# Recognition of a Bradyrhizobium DUF6894 domain by a nanobody

A surface that mixes acidic and nonpolar side chains makes conflicting demands on a binder. Covering a hydrocarbon patch is favorable, but stripping water from a neighboring carboxylate is costly unless a polar partner replaces it. The site considered here, on a DUF6894 domain-containing protein from Bradyrhizobium, spread such a mixture across helix, strand and loop.

The target sequence, possibly one domain of the protein: MPKYFFDHHSNTSIEIDDDGIDLPDVDAARRLALEALGQSVLDGAPRSLMGRLAIEVRDPHGPILRASATVVLEEL

The starting nanobody: QVQLVETGGGLVQPGGSLRLSCTASGFTFSRRFMTWYRQAPGKQRELVAVIDTDGDVINYTDSVRGRFTISRDNTKNMVYLQMNSLKPEDTAVYYCNVLFGDSWGQGTQVTVSS

All structures were models, and every gain, loss or retention of binding was assessed by computation rather than experiment. Residues are numbered sequentially along each chain, without an antibody numbering scheme.

## 1. Arg31Pro

The starting nanobody had no reliable placement on the target, so its Arg31, in CDR1, had no assignable partner. With proline there, it was predicted to bind about as well. The placement remained uncertain, and the mutation was not kept.

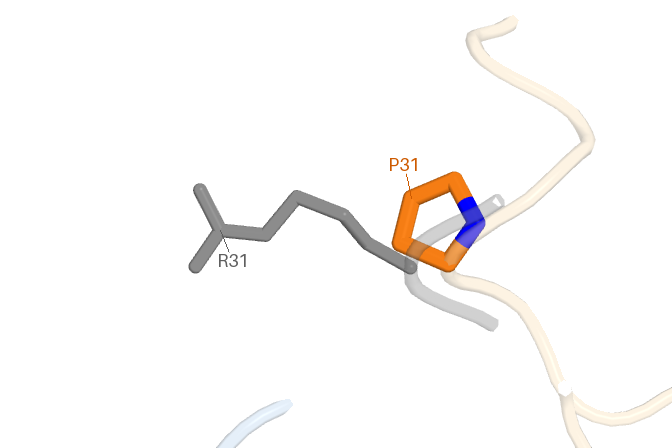
Arg31Pro, with no target residue near enough to draw; close-ups show the old side chain in gray, the new in orange and target residues in blue. These views use one predicted model apiece and draw its polar contacts as dashes; the text follows the consensus of the predictions, so the two can differ.

## 2. Phe33Val

Phe33, also in CDR1 and without defined contacts, gave way to a smaller hydrophobic residue. Predicted binding was essentially unchanged. No clear binding mode emerged, and phenylalanine stayed.

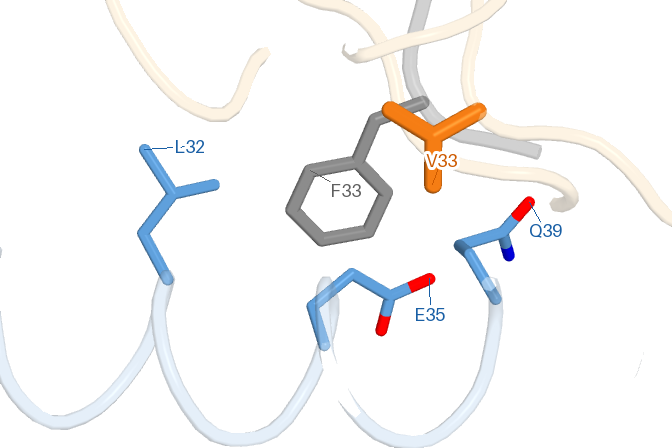
Phe33Val with target Leu32, Glu35 and Gln39.

## 3. Arg32Tyr

Tyrosine replaced Arg32 of CDR1, whose partners were likewise unknown. This variant was predicted to bind worse and was dropped. The lost positive charge may have mattered, but the model was too uncertain to say.

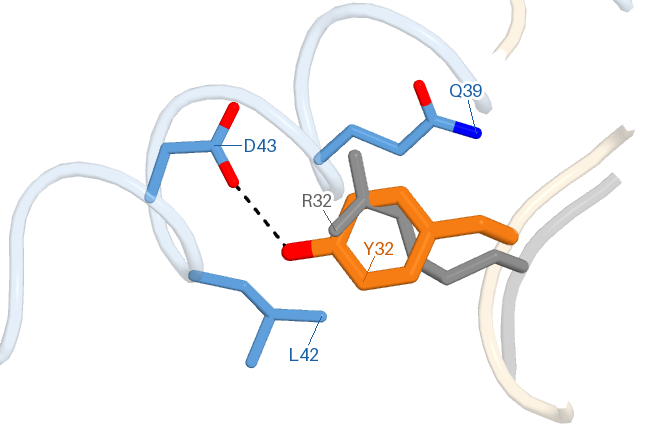
Arg32Tyr with target Gln39, Leu42 and Asp43.

## 4. Asp56Gly

Asp56 in CDR2, with no established contact, lost its side chain altogether. The variant was predicted to bind much as before, still lacked a settled orientation and was set aside.

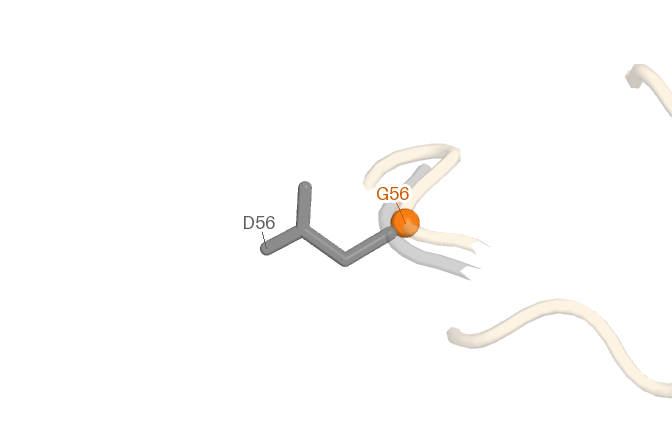
Asp56Gly, with no target residue within drawing range.

## 5. Phe100Val

In CDR3, Phe100 had no dependable contacts when valine took its place. The prediction was for worse binding, so phenylalanine remained. Valine offers less nonpolar surface, although no specific loss could be traced.

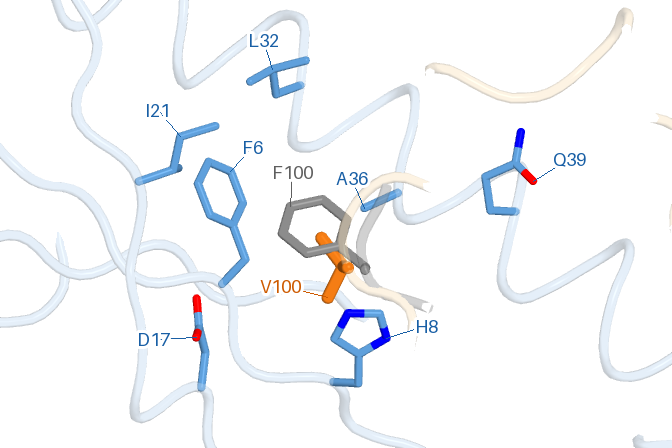
Phe100Val with target residues including Phe6, His8, Ile21 and Ala36.

## 6. Arg31Ser

The nanobody's Arg31, still without a known partner, became a small polar residue. Predicted binding held steady, the placement stayed doubtful and serine was not adopted. Together with proline, this suggested that position 31 contributed little.

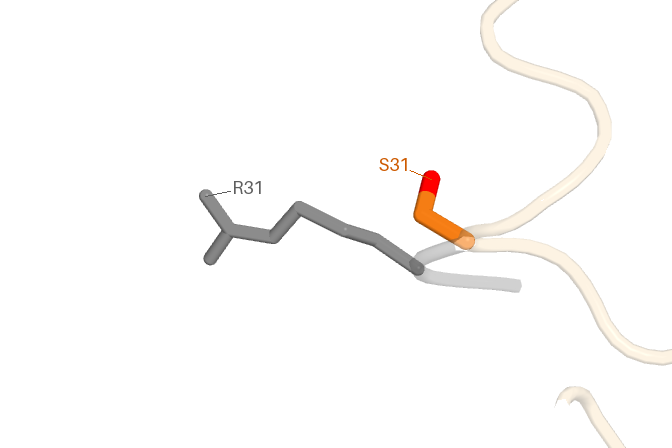
Arg31Ser, with no target residue close enough to show.

## 7. Phe100Leu

Leucine, a larger aliphatic residue than valine, replaced the nanobody's Phe100, whose contacts remained undefined. It was predicted to bind worse and was discarded. Hydrophobicity alone seemed insufficient, though no trustworthy model showed why.

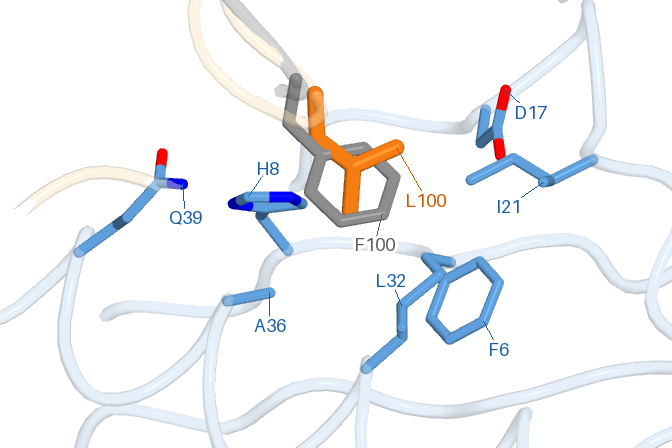
Phe100Leu with target residues including Phe6, His8, Ile21 and Ala36.

## 8. Asp54Ser

Serine replaced Asp54, another CDR2 carboxylate with no identified partner. The variant was predicted to bind similarly and was not retained. Its orientation was unresolved, and removing this negative charge had brought no evident benefit.

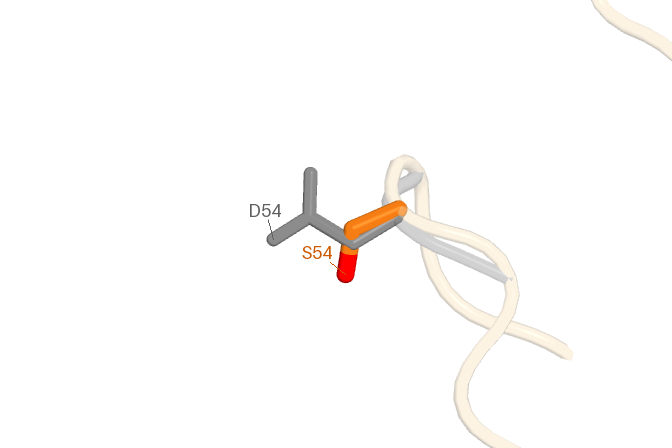
Asp54Ser, with the old binder overlaid on the new pose and no target residue near enough to draw.

## 9. Arg32Gln

Glutamine put a neutral polar group in place of the nanobody's Arg32, whose contacts were still unassigned. Worse binding was predicted, leaving the starting nanobody as the best design so far. No contacts could be trusted, but tyrosine and glutamine both lacked arginine's charge, a plausible common cause.

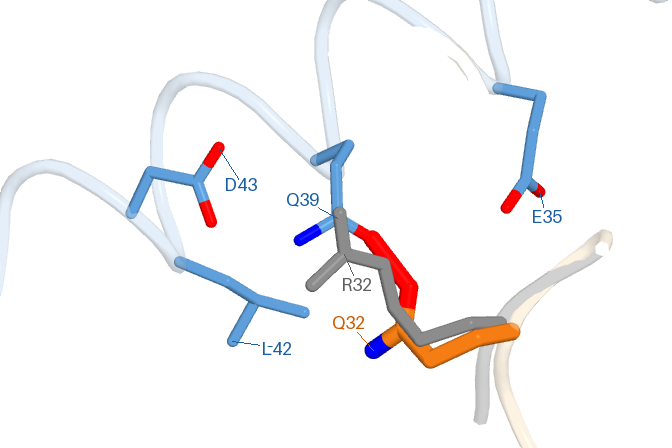
Arg32Gln with target Glu35, Gln39, Leu42 and Asp43.

## 10. Phe33Lys

Lysine replaced Phe33 in CDR1, which had no defined partner. The variant was predicted to bind better and became the best design so far.

A credible complex now appeared, with Lys33 lying against target Leu32 and forming a salt bridge with target Glu35, both helical residues. Lysine probably suited this spot because its hydrocarbon stem could cover the leucine while its ammonium group met the carboxylate. Phenylalanine and valine could supply only the nonpolar half.

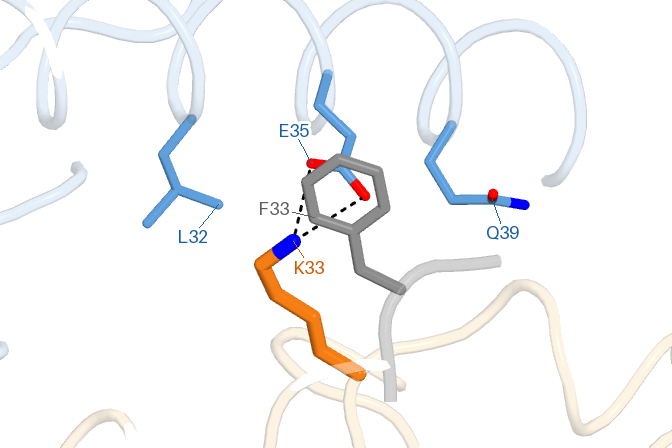
Phe33Lys with target Leu32, Glu35 and Gln39.

## 11. Asp102Asn

Asp102 in CDR3 only grazed target Arg47. With asparagine there, the nanobody was predicted to bind far better, and the mutation was carried forward alongside Lys33.

Asn102 formed a hydrogen bond to target Glu15. Elsewhere, the nanobody's Asn59 settled against target Asp22, while its Leu99 lost contact with target Ile21. The amide likely helped by replacing a charge that would repel Glu15 with a hydrogen-bond donor of similar size. Location seemed important, since removing Asp54 or Asp56 had made no difference, albeit in the starting design.

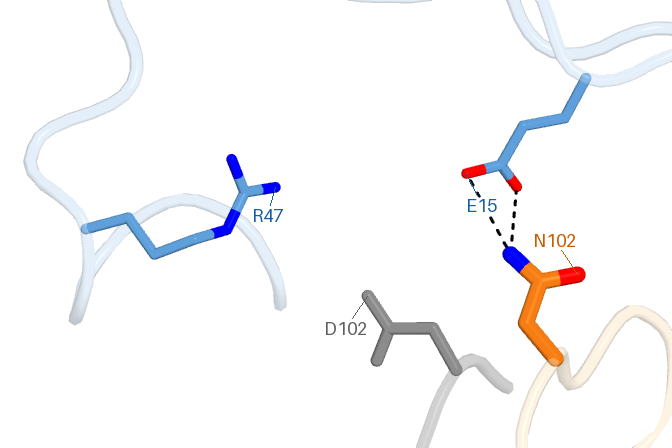
Asp102Asn with target Glu15 and Arg47.

## 12. Lys33Phe

The nanobody's Lys33, which touched target Leu32 and paired with Glu35, reverted to phenylalanine while Asn102 stayed. Predicted binding was far worse, and lysine was retained.

Phe33 rested against both target residues but could form no salt bridge, and the nanobody's Phe100 lost its contact with Leu32. Covering Glu35 without a countercharge was the likely penalty. Asn102 evidently could not deliver the whole gain alone.

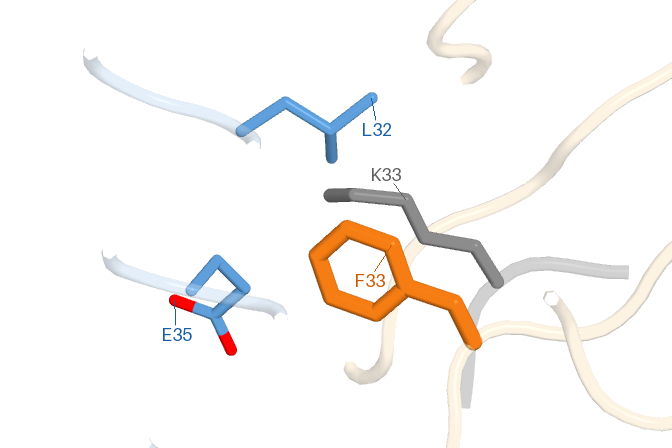
Lys33Phe with target Leu32 and Glu35.

## 13. Asn59Ser

Asn59 in CDR2 pressed against target Asp22, a loop residue, and hydrogen-bonded to its backbone. The serine variant was predicted to bind far better and took over as the best design so far.

Ser59 kept the backbone bond without the additional packing. Elsewhere, the nanobody's Lys33 packed against target Glu35, Asp62 bonded to the backbone of target Met1, and Leu99 regained target Ile21. Its Val50 and Phe100 lost contact with target Ile21 and Leu32, respectively. The shorter side chain may have let the surfaces settle more comfortably, although no single contact explained the gain.

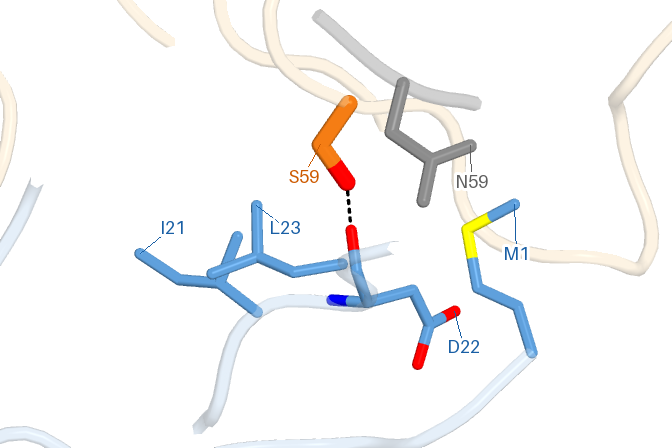
Asn59Ser with target Met1, Ile21, Asp22 and Leu23.

## 14. Phe100Leu

The nanobody's Phe100 now nestled among target Phe6 and His8 of a strand, Ile21 of a loop and Ala36 of a helix. Leucine, tried in this background, was predicted to bind far worse and was rejected.

The complex no longer had a reliable arrangement. A broad, flat ring probably bridged these structural elements in a way that smaller aliphatic groups could not, consistent with the earlier valine and leucine results.

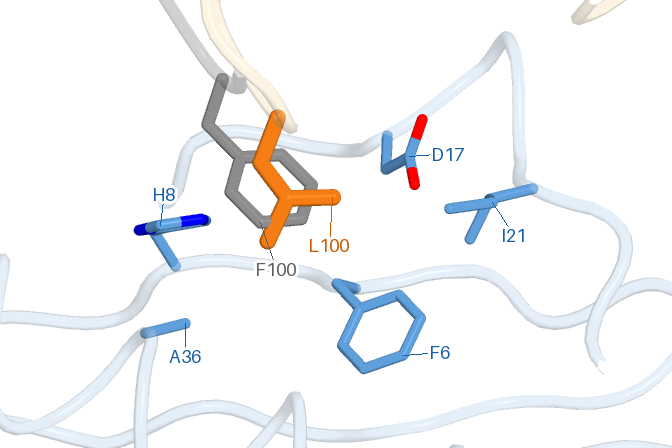
Phe100Leu with target Phe6, His8, Asp17, Ile21 and Ala36.

## 15. Arg32Ala

The nanobody's Arg32 lay along target Gln39 and formed a salt bridge with target Asp43, both helical. Shortening it to alanine gave a variant predicted to bind worse, so arginine stayed.

Ala32 made no persistent contact with the target. The position appeared to need both reach and positive charge, which would also account for tyrosine and glutamine.

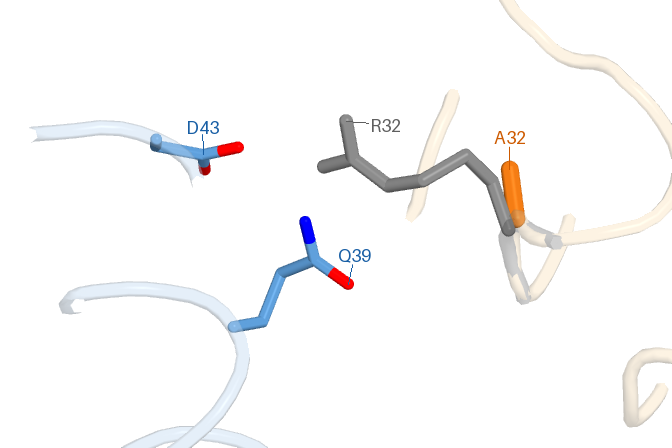
Arg32Ala with target Gln39 and Asp43.

## 16. Leu99Val

Leu99 in CDR3, which packed against target Ile21, was shortened to valine. Far worse binding was predicted, and leucine was kept.

Val99 scarcely reached Ile21. The nanobody's Leu47, Ser59 and Phe100 gained contacts with target Ile21, Asp22 and Leu32, respectively. However, the Arg32 salt bridge to target Asp43, the Lys33 packing on Glu35 and the Asp62 bond to Met1 disappeared. The shorter, beta-branched residue may have shifted the whole nanobody, at a cost beyond the local gap.

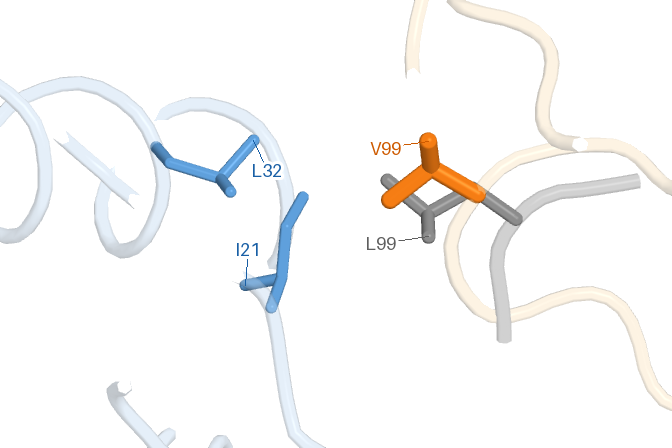
Leu99Val with target Ile21 and Leu32.

## The resulting complex

The best design overall was variant 13, carrying Phe33Lys + Asn59Ser + Asp102Asn. It was predicted to bind far better than the start, through a confidently modelled interface.

Its sequence: QVQLVETGGGLVQPGGSLRLSCTASGFTFSRRKMTWYRQAPGKQRELVAVIDTDGDVISYTDSVRGRFTISRDNTKNMVYLQMNSLKPEDTAVYYCNVLFGNSWGQGTQVTVSS

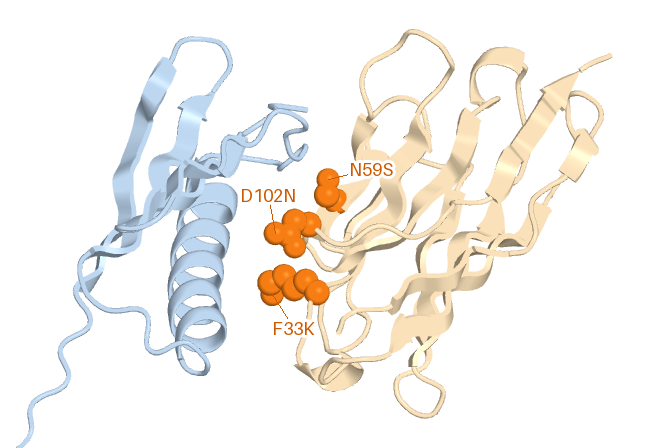
The final complex, with the target pale blue, the binder pale orange and side chains differing from the start as orange spheres.

## What the predictions favored

This target favored a nonpolar center flanked by charge pairs. At the center, the binder did best with aromatic Phe100 against target Phe6, His8, Ile21 and Ala36, and with Leu99 reaching Ile21. Along the helical surface, the predictions favored long cationic side chains, Arg32 for target Asp43 and Lys33 for target Glu35.

Position 59 preferred a small hydrogen-bonding residue beside the backbone of target Asp22. Position 102 preferred a neutral amide to a carboxylate, although its bond to target Glu15 was not among the final contacts.

The binder's framework also took part, though no mutation tested it. Tyr37 and Arg45 met target Asp19, Thr61 bonded to Asp22, and Asp62 and Arg65 engaged Met1. Asp62 also sat near target Asp22, a possible remaining repulsion.

Changes at binder positions 31, 54 and 56 made little difference in the starting design. The predictions argued against smaller aliphatic residues at 99 or 100, uncharged residues at 32 or 33, the bulkier asparagine at 59, and a negative charge at 102.